The starting design is an 84-residue minibinder directed at a formyltransferase family protein from Gammaproteobacteria, or possibly one domain of it. Structures and binding effects here are all computed; none of these binders has been made or assayed.

Target sequence: STELTAPGYRSQVAIMVSKADHCLNDLLYRQRIGQLPMDVVAVISNHPDLEPLARWHGIPYHPFPLDPNDKPAQEARVWQVLEESGAELVILARYMQVLSPELCRRLDGWAINIHHSLLPGFKGAKPYH

Starting design: QRRKFSRRTLRSLLRAAFQIARLFVGAGRVTVVKTDNSWIVTMRSGGDDDDDDDYEVTLFFRFDDDDDEDEEEIIEELLEEFLQ

Predicted structure:
């Protein structure tokens, strides 16, 4: 078979963001022009701000604002989207909420956390543990 | 329980993850921590004059308890490929 080096499979990716648009914009652009081997199947956010960007690319946008009295329900909606979209990899792209230990356990494997930092480690947003 | 990936799917996911990380950090410092069931790969940009451009990307890969020396072998191969 000629397929030993074939790129055919495209990872099914969900992106979680807050208000900062640079990482989302870069990821969606790179997917659109074929530079990344992924299909973005959902964008999830705790803010409504980036819906126009996702809509422009034709990607479903799920705004789930955090209510401190309703955090488990908000995270259940996040998990439901991840399951229903078929996401295989989750990118936390400047997502500024701390995920509960339970959601971290359910993500259980395959996550990428992108944030700005001047110091090593998890300064700022800490999406795991 | 998370879906088990074929070897081909796993390679594609790892390549995508590393390509995404390189997009934001470029050639930077890499730290790897391996535990019983997981790999944590932290990549940090070298930075330049603009502190706001310093990114840190953390890749977290966890394996099912029922597996998976094969998955770890693939990660090691791809990590070596990307660090060269």
């Amino acid at each position: 078979s000629t397929e030993l080096t074939a790129p055919g499979y495209r990872s099914q990716v969900a992106i979680m963001v807050s208000k900062a648009d640079h990482c989302l914009n870069d990821l969606l652009y790179r997917q659109r022009i074929g530079q990344l081997p992924m299909d973005v199947v959902a964008v999830i956010s705790n803010h409504p701000d980036l819906e126009p960007l996702a809509r422009w690319h034709g990607i479903p946008y799920h705004p789930f604002p955090l209510d401190p009295n309703d955090k488990p329900a908000q995270e259940a909606r996040v998990w439901q989207v991840l399951e229903e979209s078929g996401a295989e990899l989750v990118i936390l792209a400047r997502y500024m909420q701390v995920l509960s230990p339970e959601l971290c356990r359910r993500l259980d494997g395959w996550a990428i956390n992108i944030h700005h930092s001047l110091l090593p480690g998890f300064k700022g947003a800490k999406p795991y543990h | 329980q998370r879906r088990k990936f074929s070897r081909r799917t796993l390679r594609s996911l790892l390549r995508a993850a590393f390509q995404i990380a390189r997009l934001f950090v470029g050639a930077g410092r890499v730290t790897v921590v391996k535990t019983d069931n997981s790999w944590i790969v932290t990549m940090r940009s070298g930075g330049d004059d603009d502190d706001d451009d310093d990114y840190e990307v953390t890749l977290f890969f966890r394996f099912d308890d029922d597996d998976d020396e094969d998955e770890e072998e693939i990660i090691e191969e791809l990590l070596e490929e990307f660090l060269q």

The binder's third strand, residues 54 to 62, pairs through its backbone with the target strand running from W110 to S117. Its first helix lies alongside, setting L10 and L14 against target W110, I20 among target L27, L36, M38, I91 and I112, and F24 against target C23, D26, L27 and I114. The binder's N-terminal loop reaches target E88 and W110.

Every swap is in the binder, and each variant is built from and compared with the working design, the best so far.

## Variant 1: the third strand

For D54L, Y55E and F61L, the predicted verdict is weaker binding. Binder Y55 hydrogen-bonds to target H22 and rests against C23, I114 and H116, whereas glutamate only grazes H22 and I114. Position 54 loses its backbone pairing with target S117, and position 61 loses its hold on target G109 and W110. The strand seems to loosen at both ends, and the starting design stays.

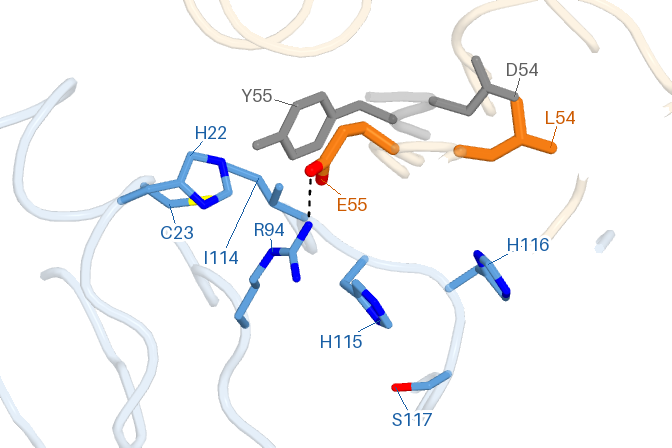
Y55E and D54L near target H22, C23 and I114 to S117, with old side chains gray, new ones orange and target residues blue. Dashes in these pictures mark polar contacts in a single prediction; some don't hold up in repeat predictions, and the text doesn't count them.

## Variant 2: helix, loop and strand

If F24D, D52E and F61V are tested together, they should come out far behind the working design. No reliable bound arrangement emerges, so only the old contacts offer clues. Aspartate would replace binder F24's ring with a negative charge beside greasy target L27 and I114 and acidic D26, a plausible penalty. The other swaps disturb positions that touch target H116 and W110.

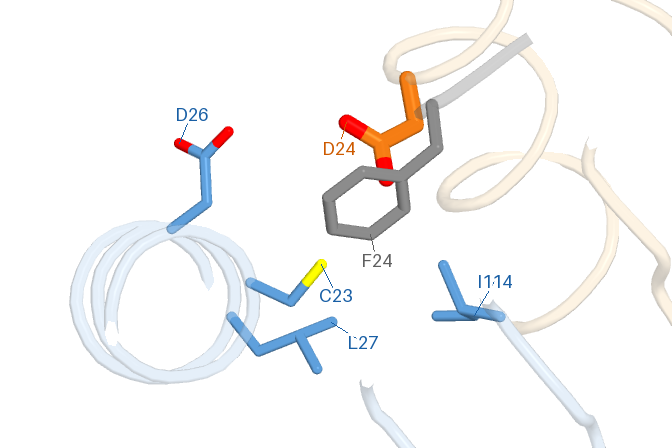
F24D, laid onto the working design's pose, beside target C23, D26, L27 and I114.

## Variant 3: three helix leucines

If L10K, L13T and L14A are made, binding is likely to be better. Binder L13 lies against target S11 and E88; threonine hydrogen-bonds to S11 and reaches L89 and W110 as the binder shifts. K10 and A14 both keep contact with target W110. Smaller side chains may let the helix settle more comfortably, though no swap is isolated. All three are carried forward.

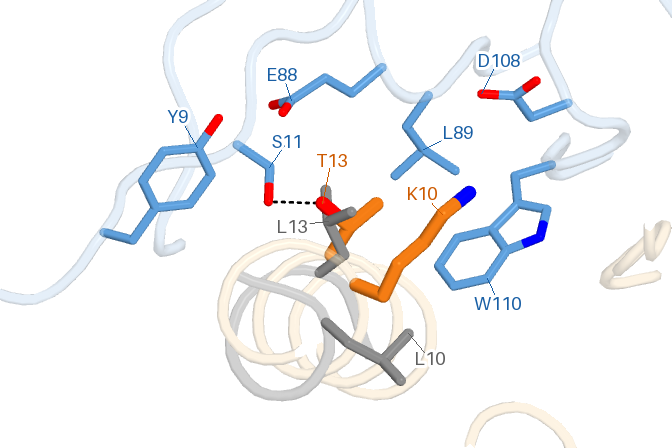
L13T and L10K near target S11, E88, L89 and W110.

## Variant 4: three strand neighbors

The form carrying Y55K, E56M and V57I is predicted to grip the target far less tightly. Lysine gives up binder Y55's contacts and merely brushes target H115. M56 keeps the backbone pairing with H115 but loses the side-chain hydrogen bond, while I57 still meets target I114. Binder A17 and I20 also lose target L89 and I91, suggesting that the disturbance spreads to the helix.

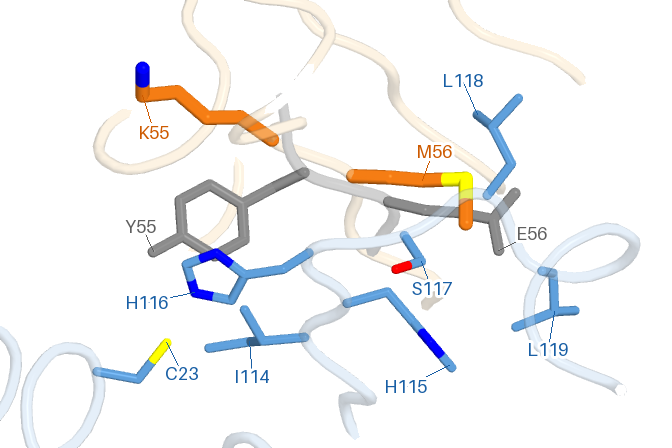
E56M and Y55K near target C23 and I114 to S117.

## Variant 5: rearranged charges

Modeled here are R3Q, E56K, L59K and R62I, and they appear to impair binding severely. Binder position 3 loses its hydrogen bond to target A87, K56 keeps only backbone pairing with target H115, and position 62 loses its backbone bonds to target G109 and W110. K59 brings a charge against hydrophobic target I112, which is probably costly. The binder shifts, and I20 loses I112.

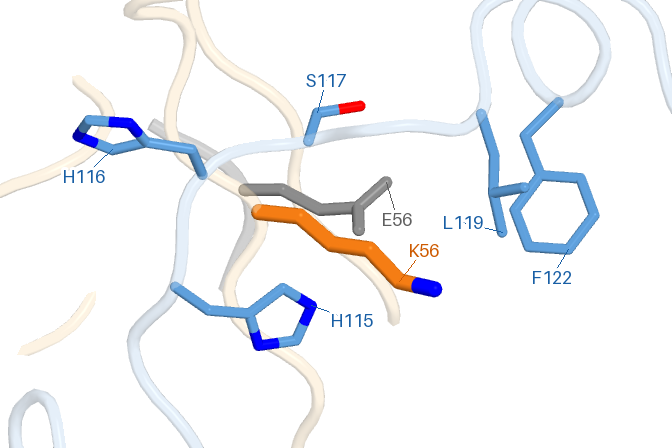
E56K beside target H115, H116 and S117.

## Variant 6: N-terminus and strand

With Q1R, E56Q, L59V and F60I, the binder is likely looser than the working design. Position 1 makes no lasting contact either way. Binder Q56 lacks glutamate's side-chain hydrogen bond to target H115, and I60 keeps its backbone pairing with target A111 but loses the packing there. V59 still touches target I112. Thinner side-chain coverage along the strand may explain the decline.

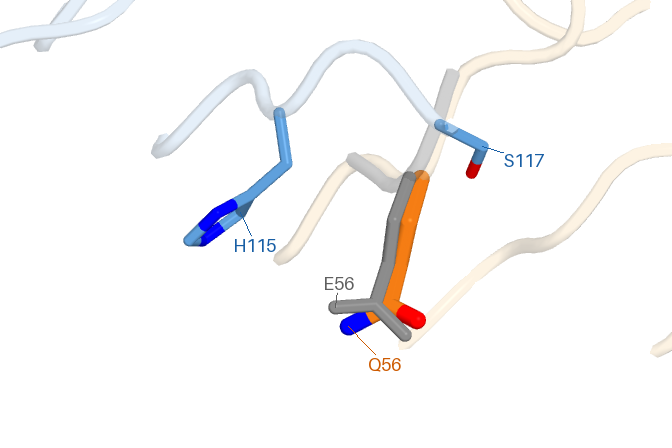
E56Q beside target H115 and S117.

## Variant 7: shorter side chains

The computed verdict on R3A, F5V and L59V is that binding worsens. Binder R3 hydrogen-bonds to the backbone of target A87 and F5 leans on target E88; their shorter replacements make no lasting contact. V59 retains target I112. Lost reach in the N-terminal loop is one plausible cause, although L59V has now appeared in two weaker variants and may contribute.

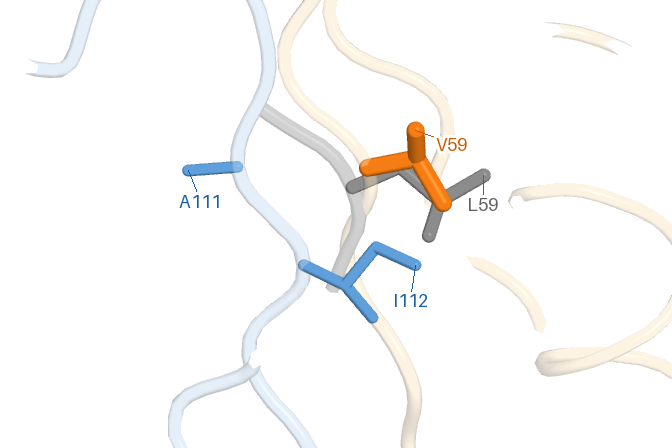
L59V beside target A111 and I112.

## Variant 8: reshaped hydrophobic residues

If tested, I20L, D54N, F60W and F61M should fall well behind the working design. Binder L20 exchanges target L36 for L27 while keeping I91 and I112. W60 gains contacts with target C104, D108 and G109, but M61 leaves target W110 and N54 loses its pairing with target S117. The binder shifts, and the large ring's gains apparently cannot offset the losses around it.

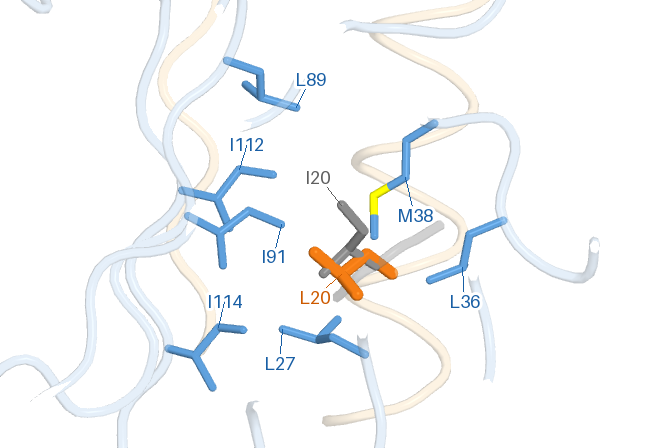
I20L among target L27, L36, M38, I91 and I112.

## Variant 9: a ring added, a ring removed

If R3S, A17Y, F24K and E56T are made, binding is likely to be much poorer. Binder K24 forms a salt bridge with target D26 but abandons C23 and L27. Y17 adds contacts with target W110 and A111, yet its bulk may displace the helix, since binder T13 loses its hydrogen bond to target S11. T56 trades a side-chain bond to target H115 for one to S117, and S3 loses touch with the target.

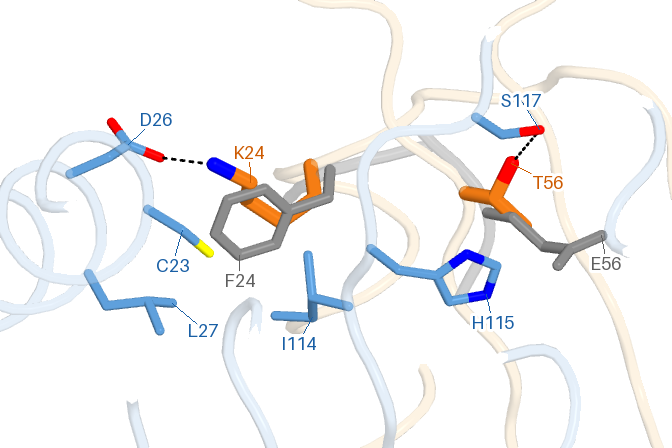
E56T and F24K near target C23, D26, L27, I114, H115 and S117.

## Variant 10: both ends of the interface

The F5H, K10L, S12D and Y55T form is expected to hold the target less tightly. Binder L10 and D12 preserve contacts with target W110 and Y9, respectively. H5, however, only skims target E88, and T55 makes faint contact with target I114 to H116 in place of tyrosine's packing and hydrogen bond. More polar residues at 5 and 55 may suit these surfaces poorly.

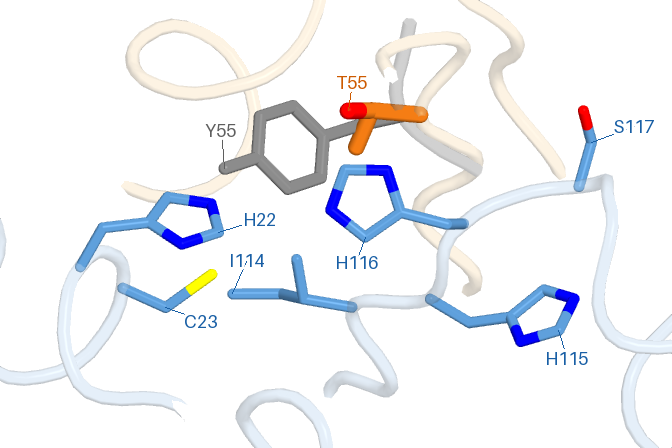
Y55T near target H22, C23, I114, H115 and H116.

## Variant 11: mid-helix and strand

The model of A17L, I20S and Y55F points to greatly impaired binding, with no dependable placement on the target. Serine would strip away the hydrophobic bulk that binder I20 sets against target L36, I91 and I112, while leucine might crowd position 17. Phenylalanine lacks the hydroxyl for a hydrogen bond to target H22. These explanations rest on the earlier contacts alone.

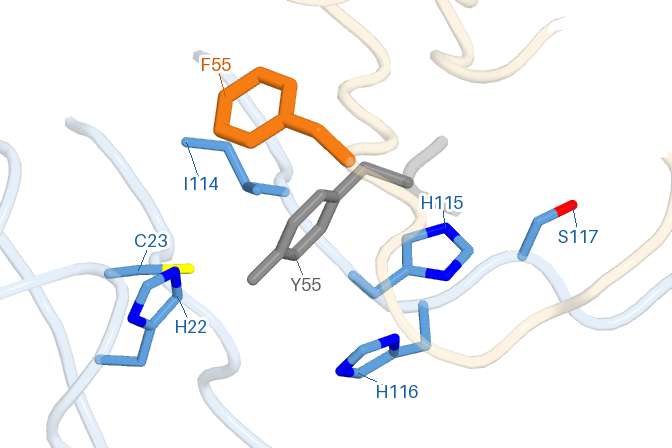
Y55F, laid onto the working design's pose, near target H22, C23, I114 and H116.

## Variant 12: the strand's aromatic residues

With Y55V, F60Y and F61L, the binder is likely tighter than the working design. Binder V55 keeps only target H116, so tyrosine's wider contacts are dispensable here; valine's preference for strands may help. Y60 adds backbone pairing with target W110, and as the binder shifts, F5 and F63 join L61 against that tryptophan. F61L also appeared in the weaker variant 1, so its company seems to matter. All three swaps enter the working design.

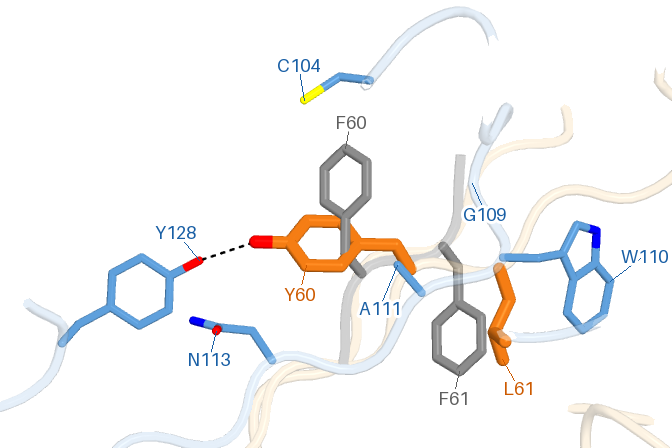
F60Y and F61L near target G109, W110, A111 and Y128.

## Variant 13: helix and flanking loops

For F5M, A16L, L23M and D53E, the predicted verdict is improved binding. Binder A16 hardly reaches the target, whereas leucine nestles against L36, P37, M38 and L89. M23 extends its contact from target R30 to D26 and L27, and E53 newly hydrogen-bonds to target H116 and touches L118. M5 retains target E88 and W110. The longer side chains plausibly fill unused space, although binder I20 loses target M38 and I91. All four are kept.

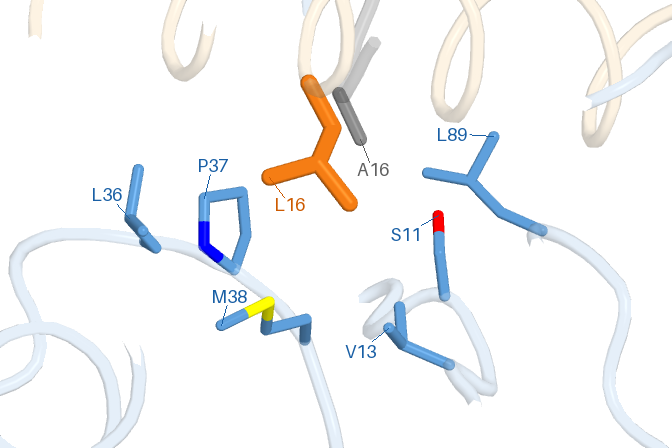
A16L against target L36, P37, M38 and L89.

## Variant 14: two helix sites and a strand end

If T13E, A17V and R62K are tested, they should trail the working design by a wide margin. Binder E13 forfeits threonine's hydrogen bond to target S11 and its packing, and puts a negative charge near target E88, where repulsion is likely. V17 gains target L89 but again enlarges position 17. K62 preserves the salt bridge to target D108, though not the backbone bond to W110.

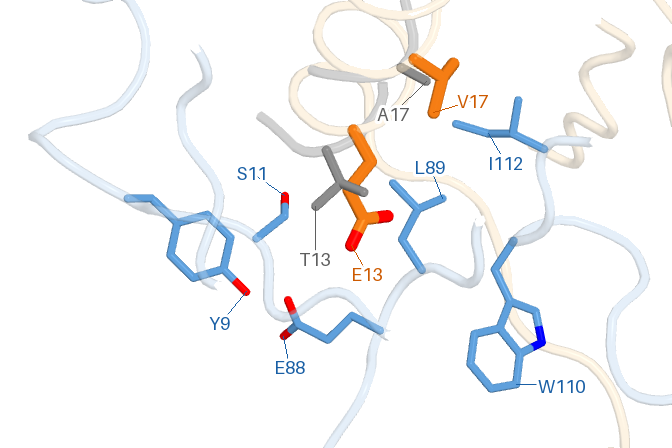
T13E and A17V near target S11, E88, L89, W110 and I112.

## Variant 15: early helix and late strand

If T9V, L59I and R62G are made, binding is likely to be comparable. Binder position 9 moves from target Y9 to W110, and I59 keeps target I112. G62 surrenders the salt bridge to target D108 but pairs with the backbone of G109. Binder Q1 and R2 lose contacts while R7 gains them, perhaps in compensation. The salt bridge seems dispensable in this setting, and the working design stands.

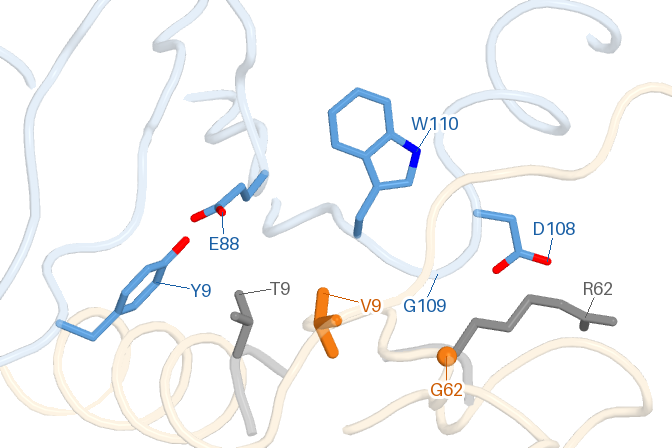
R62G and T9V near target Y9, D108, G109 and W110.

## Variant 16: around the acidic loop

The R44T, D52P and D54E form is predicted to grip about as tightly as the working design. Binder position 44 stays off the interface. P52 adds a backbone hydrogen bond to target L119, and E54 keeps its pairing with target S117 while forming a salt bridge to K123. Water may compete with such peripheral polar contacts, limiting their value. The swaps are not kept.

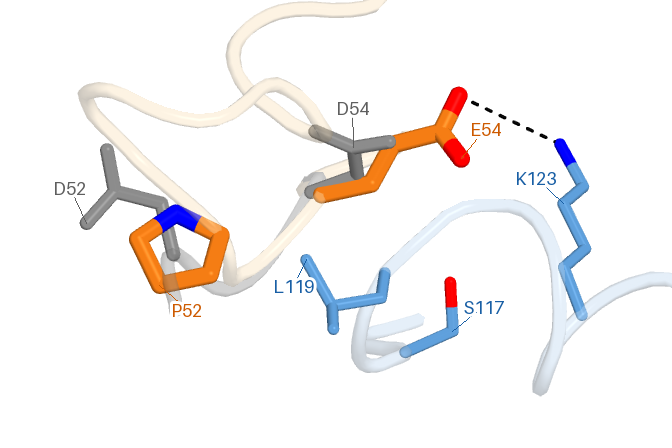
D54E and D52P near target S117, L119 and K123.

## Variant 17: three charged positions

In the model, R3K, D54L and E56L appear to leave binding essentially unaffected. Binder K3 preserves the salt bridge to target E88. L56 loses glutamate's side-chain bonds to target H115 and K126, but both leucines keep their backbone pairing, with S117 and H115. The backbone probably matters most here, which cautions against blaming earlier declines on the loss of E56's side-chain bond. The working design is unchanged.

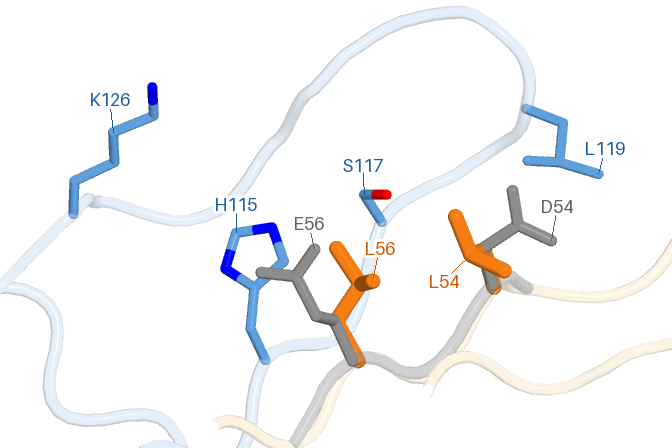
E56L and D54L near target H115, S117 and K126.

## Variant 18: N-terminus and helix

With Q1M, R2H, L16Y and F24R, the binder is likely far looser, and no trustworthy complex is obtained. Tyrosine may be too large for binder L16's niche by target P37 and M38. Arginine would put a charge at position 24 against target L27 and I114, and histidine may not match R2's reach to target W79 and L107. The individual effects cannot be separated.

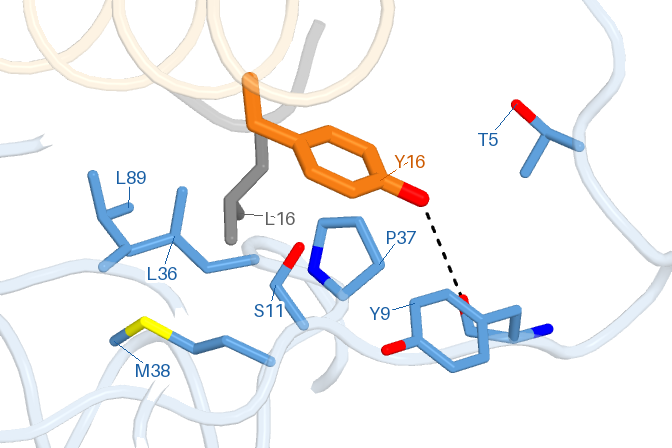
L16Y near target L36, P37, M38 and L89.

## What the target asks of a binder

The best design overall is variant 13, which also carries the swaps of variants 3 and 12. It is predicted to bind far better than the start, and its interface is modeled with confidence.

Final design: QRRKMSRRTKRSTARLAFQIARMFVGAGRVTVVKTDNSWIVTMRSGGDDDDDEDVEVTLYLRFDDDDDEDEEEIIEELLEEFLQ

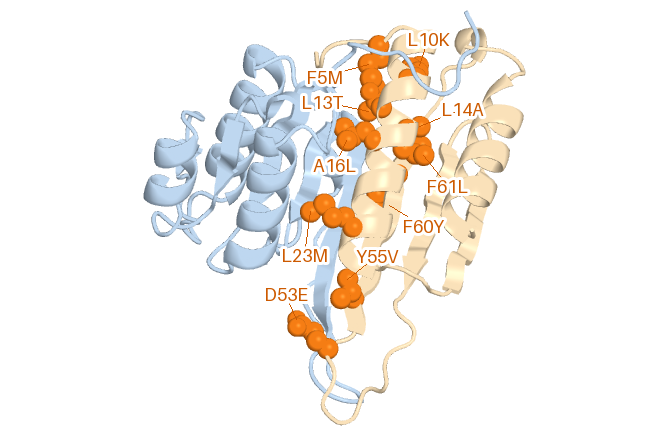
The final complex, with the target pale blue, the binder pale orange and side chains that differ from the start as orange spheres.

The predictions favor a binder strand that pairs with target W110 to S117, beside a helix that covers the neighboring hydrophobic surface. Because swaps always come in groups, preferences at single positions remain inferences.

On the binder's helix, they favor a small polar threonine at 13 facing target S11, leucine at 16, alanine at 17, isoleucine at 20, methionine at 23 and phenylalanine at 24. On the strand, they favor valine at 55, leucine or isoleucine at 59, tyrosine at 60 and leucine at 61. Positions 54 and 56 tolerate different side chains where backbone pairing survives. Target W110 is best surrounded, here by binder M5, K10, T13, A14, L61 and F63. In the loops, the favored choices are a long basic residue at 3 near target E88 and glutamate at 53 near target H116.

The predictions argue against charge at binder positions 24, 55 and 59, an acid at 13, anything larger than alanine at 17, and replacing I20. Extra salt bridges at the rim bring no evident gain.